The site on the target, an RNA-binding S4 domain-containing protein from Acetobacteraceae, posed a mixed chemical problem. Its helical face placed a glutamate, an arginine and glutamines beside a patch of leucines, with loops at the edges. A binder had to cover nonpolar surface without stranding polar groups away from water or a partner.

Target sequence: MTLFPLSSALCRLGLAGSPQEAQALIRLELVRIDGDRATASASVGYGVTISLRNGPSAVVSRQAMGVR

Starting antibody Fv: VH: EVQLVESGGGVVQPGGSLRLSCAASGFTLSKSFMHWVRQAPGKGLEWVSVILPRVDVAYYADSVKGRFSISRDDSKNSLYLQMNSLRTEDTALYYCAKLELTAGDDDPPSPGENDVWGQGTTVTVSS VL: QSVLTQPPSASGTPGQRVTISCSGSSSNTGSNGINWYQQLPGTAPKLLIYSNNKRPSGVPDRFSGSKSGTSASLAISGLQSEDEADYYCAATDDYLRWVFGGGTKLTVL

In silico complex, binder last:
């Protein structure tokens, strides 16, 4: 089904302000996918919760990902 | 209309402490990368610390790690630097700054023209 | 620890073109962009170039930047006496830390 690269999802959800920020957040282990540690090569589908450690979270939804 | 104003500088003996403040106006401080950058008299710029947007995660230069603590208060739209165990080499003009990540050629256009610096506050550490 | 290396000084006469180099590593300039700052005496730094070669609003087009691999360069054409200042390159490293070059004092003769 539809999968998004984690760095793209972070940016589209407003959890990162740029691709460079997103990659750095992942590298620094600040990103969680459904509570689990994320890797740089991860991809996410609809219904997944992405969160920043000690920070905000968002659900990957059609509305959140399709709104430009 | 975007502005940063530092305060809290002064003269202190080695081993002492100071807390610097930075009041932000015209933008939401918690959504930005916020930094302290210092400049010793007659010397170049030295990055000191950053606090990340959206999270309470901070990084420090090796020269201040363990002695300095950056923080922010979202309700006051203000940034702070707690400086402990001060040394004479910490003597400098301390700038508060809003700095974006540097972007390469392949990245989306950066809002780099939105960099903001305060006027600085002077810290002198001397016996 | 990341380092950006600049020559400590540069000079030129009015009307000349001068360049200031900045040498970094794969974890800063190799992976990330370079900004340049101008610091006039007694003032806070001012952003001069961002994203290697882009100028903020109000910066004259005689200031230009370039980057190749881990090396970057600031060029000032049509040198003017008011260009006498300190110039710093800067980059974000892979760990979200900023690093500044040591600075270059430009003298206009």
């Amino acid at each position: 089904m539809t999968l998004f690269p984690l760095s793209s999802a972070l940016c589209r959800l407003g959890l990162a302000g740029s691709p460079q920020e997103a990659q750095a957040l992942i590298r620094l282990e600040l990103v969680r996918i459904d509570g689990d540690r994320a890797t740089a090569s991860a991809s996410v589908g609809y219904g997944v919760t992405i969160s920043l450690r000690n920070g905000p979270s968002a659900v990957v939804s059609r509305q959140a990902m399709g709104v430009r | 209309e975007v502005q940063l104003v530092e305060s809290g500088g002064g003269v202190v003996q080695p081993g002492g402490s100071l807390r610097l403040s930075c009041a932000a106006s015209g933008f939401t401080l918690s959504k930005s990368f916020m930094h302290w950058v210092r400049q010793a008299p007659g010397k170049g710029l030295e990055w000191v610390s950053v606090i990340l947007p959206r999270v309470d995660v901070a990084y420090y230069a090796d020269s201040v790690k363990g002695r300095f603590s950056i923080s922010r208060d979202d309700s006051k739209n203000s940034l702070y630097l707690q400086m402990n165990s001060l040394r004479t080499e910490d003597t400098a003009l301390y700038y508060c700054a809003k700095l974006e990540l540097t972007a390469g050629d392949d990245d989306p256009p950066s809002p780099g023209e939105n960099d903001v610096w305060g006027q600085g506050t002077t810290v002198t550490v001397s016996s | 620890q990341s380092v950006l290396t600049q020559p400590p000084s540069a000079s030129g006469t009015p009307g000349q073109r001068v360049t200031i180099s900045c040498s970094g590593s794969s974890s800063n300039t190799g992976s990330n962009g370079i900004n340049w700052y101008q610091q006039l005496p007694g003032t806070a730094p001012k952003l001069l170039i961002y994203s290697n070669n882009k100028r903020p609003s109000g910066v004259p087009d005689r200031f230009s930047g370039s980057k190749s691999g881990t090396s970057a360069s600031l060029a000032i054409s049509g040198l003017q006496s008011e260009d006498e200042a300190d110039y710093y390159c800067a980059a974000t490293d892979d760990y979200l830390r900023w690093v500044f070059g040591g600075g270059t004092k430009l003298t206009v003769l």

All structures and outcomes described here were model predictions, and none came from an experiment. HC and LC mark the binder's heavy and light chains, each numbered sequentially. Each round was compared with the parent, the best design up to that point.

## Round 1: HC R54Q

In CDR-H2, HC Arg54 formed a salt bridge with target Glu21, hydrogen-bonded to the backbone of target Gly14 and rested against target Pro56. The R54Q substitution reduced predicted affinity for the target. The variant could not be placed reliably, so its contacts were unknown. Glutamine, shorter and uncharged, probably could not replace arginine's interactions. The parent was kept.

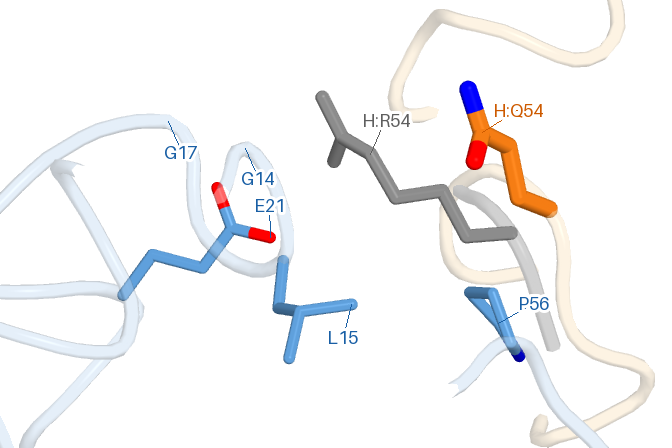
HC R54Q is overlaid on the parent's pose near target Gly14, Glu21 and Pro56, with the old side chain gray, the new one orange and target residues blue. Each close-up shows one of several predicted models, with close polar atoms joined by dashes; the text goes by what most predictions agree on, which may be fewer bonds.

## Round 2: HC Y59Q

HC Tyr59, also in CDR-H2, lay against target Leu28. According to the structural model, Y59Q increased binding to the target. The glutamine only grazed Leu28, while LC Tyr95 gained contact with target Arg27. Removing a bulky ring may have let the neighboring light-chain loop settle more comfortably. The change was carried forward.

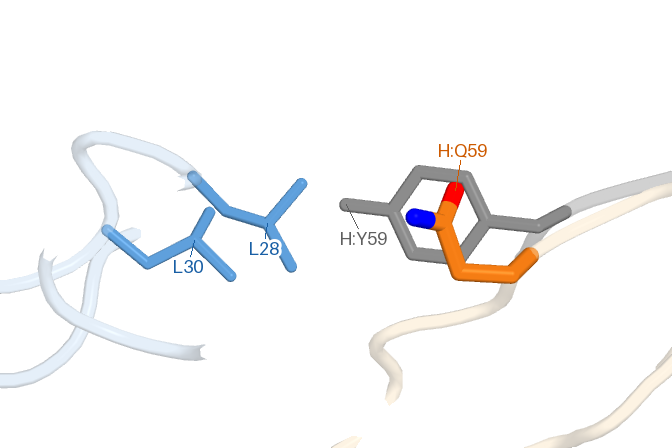
HC Y59Q is shown with target Leu28 and Leu30.

## Round 3: HC T102S/P108D

In CDR-H3, HC Thr102 brushed target Gln20, and HC Pro108 sat against target Pro19. The complex bearing T102S/P108D was predicted to be tighter than the parent's. Neither new residue held a lasting target contact, but LC Asp94 traded its backbone hydrogen bond to target Arg27 for a salt bridge. That charge pairing may have helped, although neither change could be credited alone. Both entered the parent.

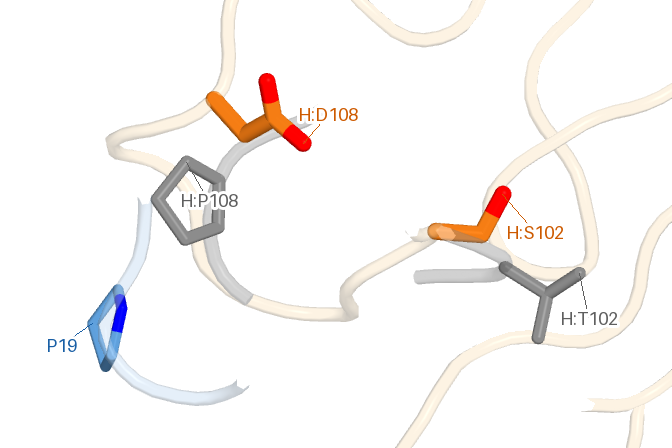
HC T102S/P108D is shown with target Pro19.

## Round 4: HC S102T/LC N32Y

HC Ser102, which had no stable target contact, reverted to threonine, and tyrosine replaced LC Asn32, which met target Gln20 from CDR-L1. The paired substitution enhanced predicted affinity.

LC Tyr32 kept the Gln20 contact, and HC Thr102 brushed that residue again. HC Pro53 gained contact with target Glu21, and LC Leu96 with target Leu28, while HC Leu101 left Glu21 and LC Tyr95 left target Arg27. The ring may have offered Gln20 a broader surface, but the changes were not separated. The parent now carried HC Y59Q/P108D and LC N32Y.

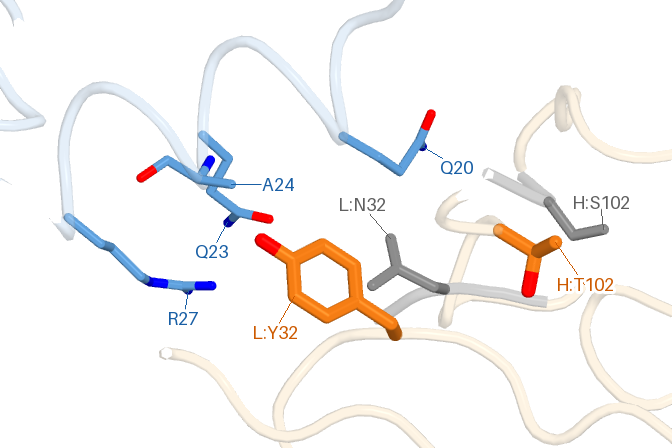
HC S102T/LC N32Y is shown with target Gln20, Gln23, Ala24 and Arg27.

## Round 5: HC D56G

HC Asp56 in CDR-H2 made only glancing contact with target Asn54. In the model, D56G decreased binding. Glycine made no lasting contact, and HC Arg54 lost target Pro56, although HC Val55 gained target Leu25. Glycine's backbone freedom may have unsettled the loop. The change was dropped.

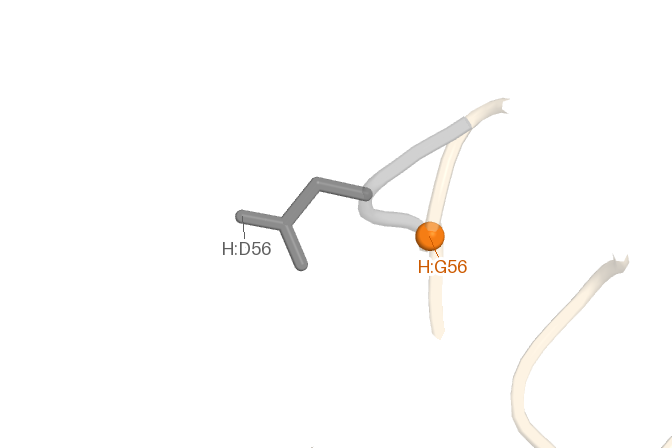
HC D56G is shown with no target residue near enough to draw.

## Round 6: HC T102Q/LC Y95I

HC Thr102 skimmed target Gln20, and LC Tyr95 in CDR-L3 leaned on target Leu28. The modelled complex with these changes was likely looser than the parent's. Both new residues kept those contacts, but LC Asp94 lost its salt bridge to target Arg27, HC Pro53 left target Glu21, and HC Pro111 left target Ser18. The altered shapes may have shifted the binder's seating. The parent stayed.

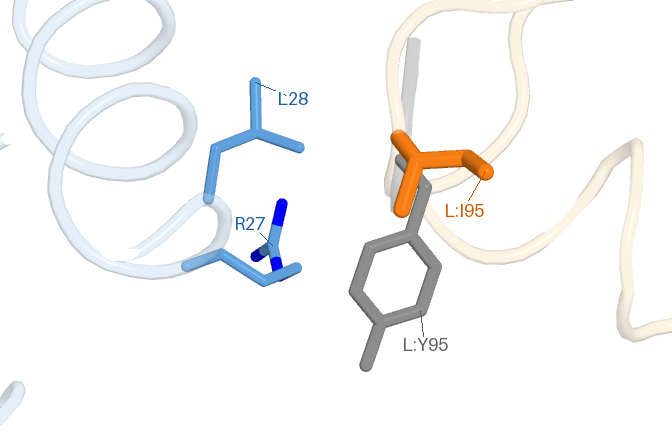
LC Y95I is shown with target Arg27 and Leu28.

## Round 7: HC D56W

Tryptophan replaced HC Asp56, at the fringe of target Asn54. The D56W substitution reduced predicted affinity and was set aside. The large ring also just grazed Asn54, so the contacts did not explain the loss. With both glycine and tryptophan disfavored, aspartate's charge or its influence on loop shape plausibly mattered.

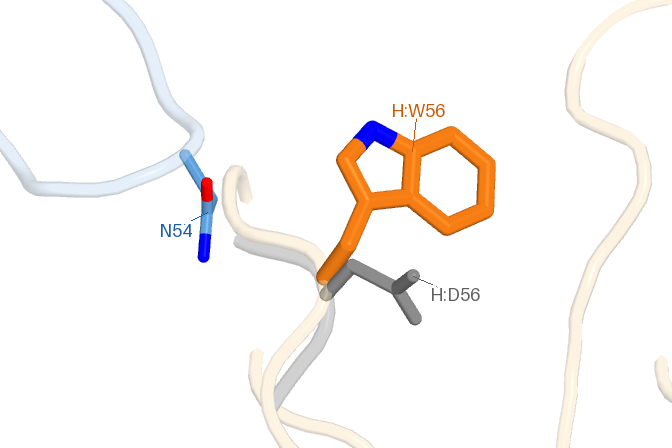
HC D56W is shown with target Asn54.

## Round 8: HC P53L/V55Y

In CDR-H2, HC Pro53 rested on target Glu21, and HC Val55 on target Leu52. According to the model, P53L/V55Y greatly decreased binding. HC Leu53 held no stable contact, whereas HC Tyr55 touched target Ala16, Glu21, Leu25 and Leu52 and hydrogen-bonded to Glu21. Meanwhile, HC Arg54 lost its salt bridge and its contact with target Pro56. Tyrosine may have competed for the glutamate, or losing proline may have reshaped the loop. Neither change was kept.

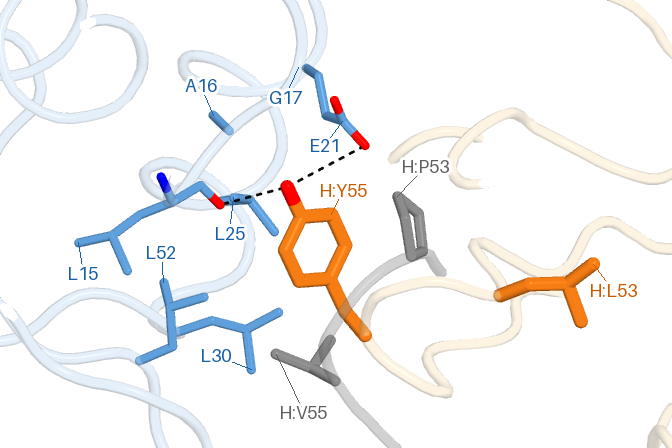
HC P53L/V55Y is shown with target Ala16, Glu21, Leu25 and Leu52.

## Round 9: HC P53M/V57S

HC Pro53 touched target Glu21, while HC Val57, further along CDR-H2, met target Leu30. The complex bearing P53M/V57S was predicted to be far looser, and the parent was retained. No reliable binding arrangement emerged. Losing proline's rigidity, valine's nonpolar surface or both could have been responsible.

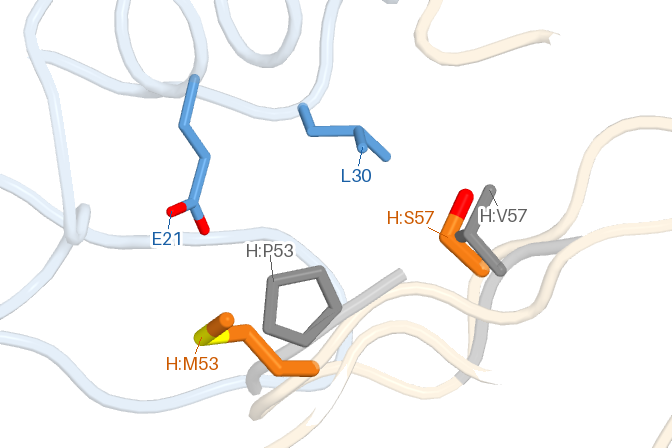
HC P53M/V57S is shown with target Glu21 and Leu30.

## Round 10: HC F33Y/V57T

HC Phe33 in CDR-H1 lay against target Glu21, and HC Val57 against target Leu30. The F33Y/V57T substitution sharply reduced predicted affinity. Both contacts persisted, HC Tyr33 added a hydrogen bond to Glu21, and LC Asp94 regained its backbone bond to target Arg27. However, HC Pro53 left Glu21, and HC Arg54 lost its hold on target Gly14 and Leu15. The new hydrogen bonds apparently did not repay the disturbance to CDR-H2. The pair was discarded.

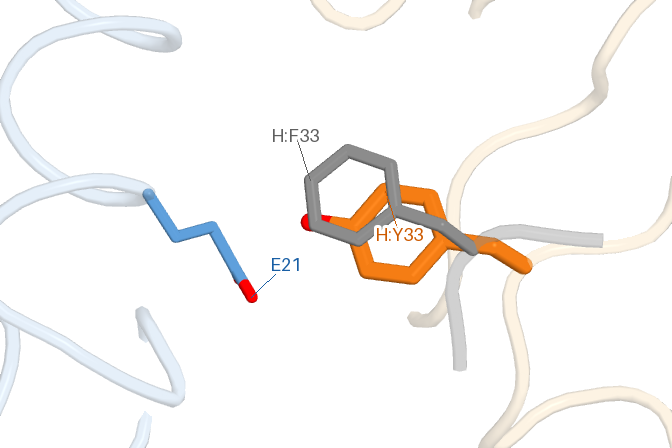
HC F33Y is shown with target Glu21.

## Round 11: HC R54T/LC S31Y

HC Arg54 engaged target Gly14, Leu15, Glu21 and Pro56, while LC Ser31 in CDR-L1 hydrogen-bonded to target Arg27. The model indicated that these changes greatly decreased binding. HC Thr54 retained only Pro56, and LC Tyr31 lay against target Gln23 without the Arg27 bond. Giving up polar interactions on both chains probably drove the decline. The parent stood.

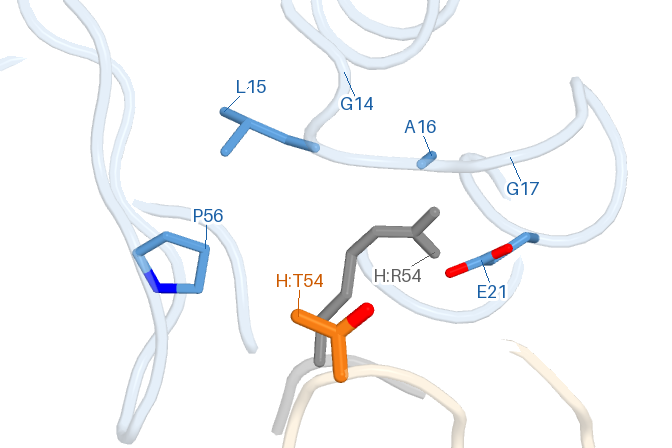
HC R54T is shown with target Gly14, Leu15, Glu21 and Pro56.

## Round 12: HC A103H/LC Y32Q

HC Ala103 in CDR-H3 lightly touched target Gln20, against which LC Tyr32 rested. The computed complex with this pair was likely much looser than the parent's. HC His103 found no steady partner, while LC Gln32 hydrogen-bonded to Gln20. Despite some new contacts elsewhere, HC Arg54 lost its bond to target Gly14, HC Pro53 left target Glu21, and HC Pro111 left target Ser18. Either the lost tyrosine surface or histidine's bulk may have displaced the loops. Neither change was adopted.

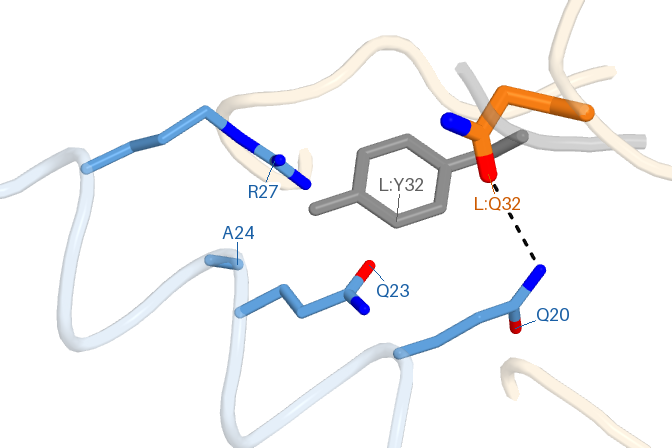
LC Y32Q is shown with target Gln20, Gln23, Ala24 and Arg27.

## Round 13: HC T102N/LC Y95F

HC Thr102 grazed target Gln20, and LC Tyr95 contacted target Leu28. The double substitution lowered predicted affinity and was dropped. Both replacements preserved those contacts, but HC Pro111 lost target Ser18. As in round 6, threonine's branched shape or tyrosine's hydroxyl may have supported the loops, though the pairing left this unresolved.

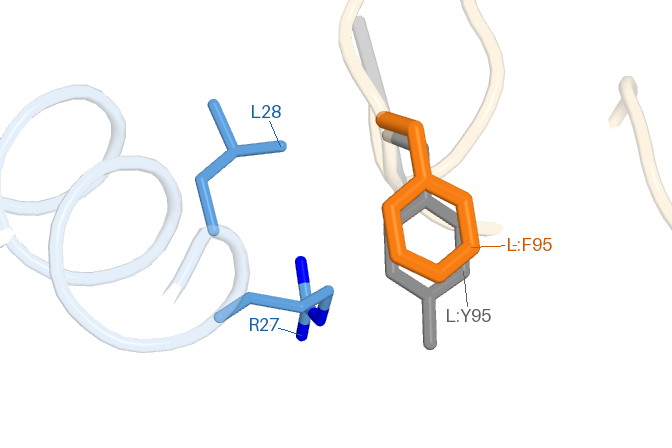
LC Y95F is shown with target Arg27 and Leu28.

## Round 14: HC R54Y/LC S31R

HC Arg54 bridged target Glu21 and the Gly14 backbone, and LC Ser31 bonded to target Arg27. According to the structural model, these changes strongly decreased binding. The variant's position on the target was uncertain. Tyrosine could not supply a salt bridge, and LC Arg31 may have been repelled by target Arg27. The parent remained.

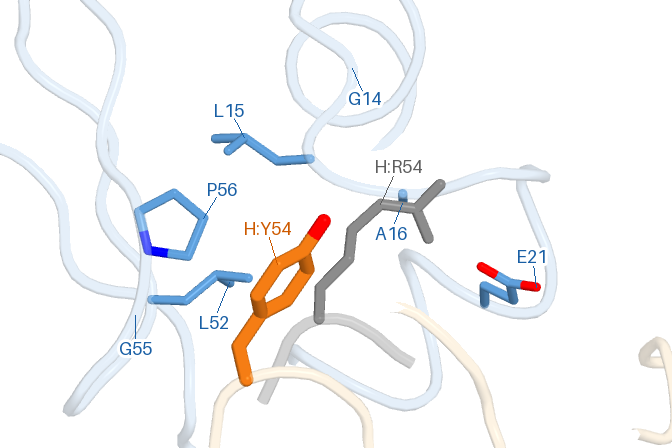
HC R54Y is shown with target Gly14, Leu15, Glu21 and Pro56.

## Round 15: HC V55I/A103G

HC Val55 sat against target Leu52, and HC Ala103 skimmed target Gln20. The complex bearing V55I/A103G was predicted to be far looser than the parent's. Both contacts survived, and only that between HC Pro111 and target Ser18 disappeared, which hardly explained so large a drop. Crowding by isoleucine or flexibility from glycine may have contributed. The pair was rejected.

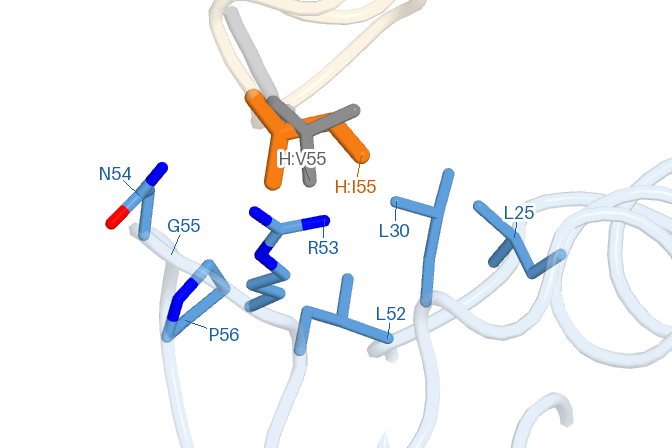
HC V55I is shown with target Leu25, Leu30 and Leu52.

## What the predictions favored

The best design came from round 4 and carried HC Y59Q/P108D and LC N32Y. It was predicted to bind far better than the starting antibody, with moderate confidence in its interface.

Final sequence: VH: EVQLVESGGGVVQPGGSLRLSCAASGFTLSKSFMHWVRQAPGKGLEWVSVILPRVDVAQYADSVKGRFSISRDDSKNSLYLQMNSLRTEDTALYYCAKLELTAGDDDDPSPGENDVWGQGTTVTVSS VL: QSVLTQPPSASGTPGQRVTISCSGSSSNTGSYGINWYQQLPGTAPKLLIYSNNKRPSGVPDRFSGSKSGTSASLAISGLQSEDEADYYCAATDDYLRWVFGGGTKLTVL

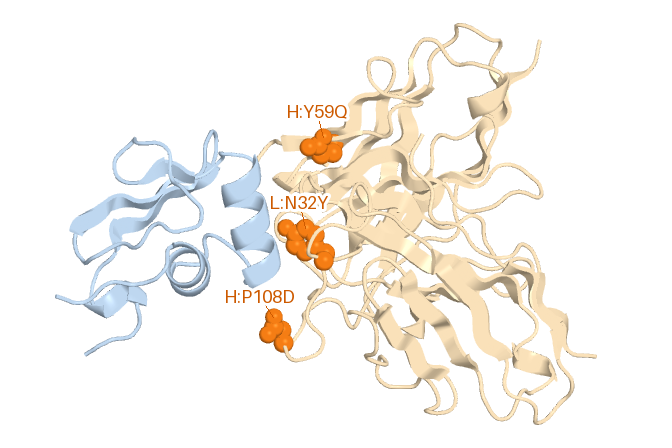
The final complex is shown with the target pale blue, the binder pale orange and side chains that differ from the start as orange spheres.

The predictions most clearly favored arginine at HC 54, long and charged enough to link target Glu21 with the Gly14 backbone. Around it they favored HC Phe33 and Pro53 against Glu21, compact nonpolar HC Val55 and Val57 against target Leu52 and Leu30, aspartate at HC 56, and glutamine over tyrosine at HC 59.

Along the helical face, the favored design placed LC Tyr32, HC Leu101 and HC Pro111 against target Gln20, and covered target Leu28 with LC Tyr95 and Leu96. It met target Arg27 with a small hydrogen-bonding residue, LC Ser31, and an acidic one, LC Asp94. Apart from HC 54, 56 and 59, these preferences rested on paired changes or on contacts alone.

The predictions argued against replacing HC Arg54, loosening or crowding its loop, or adding hydrogen bonds at the expense of its existing interactions.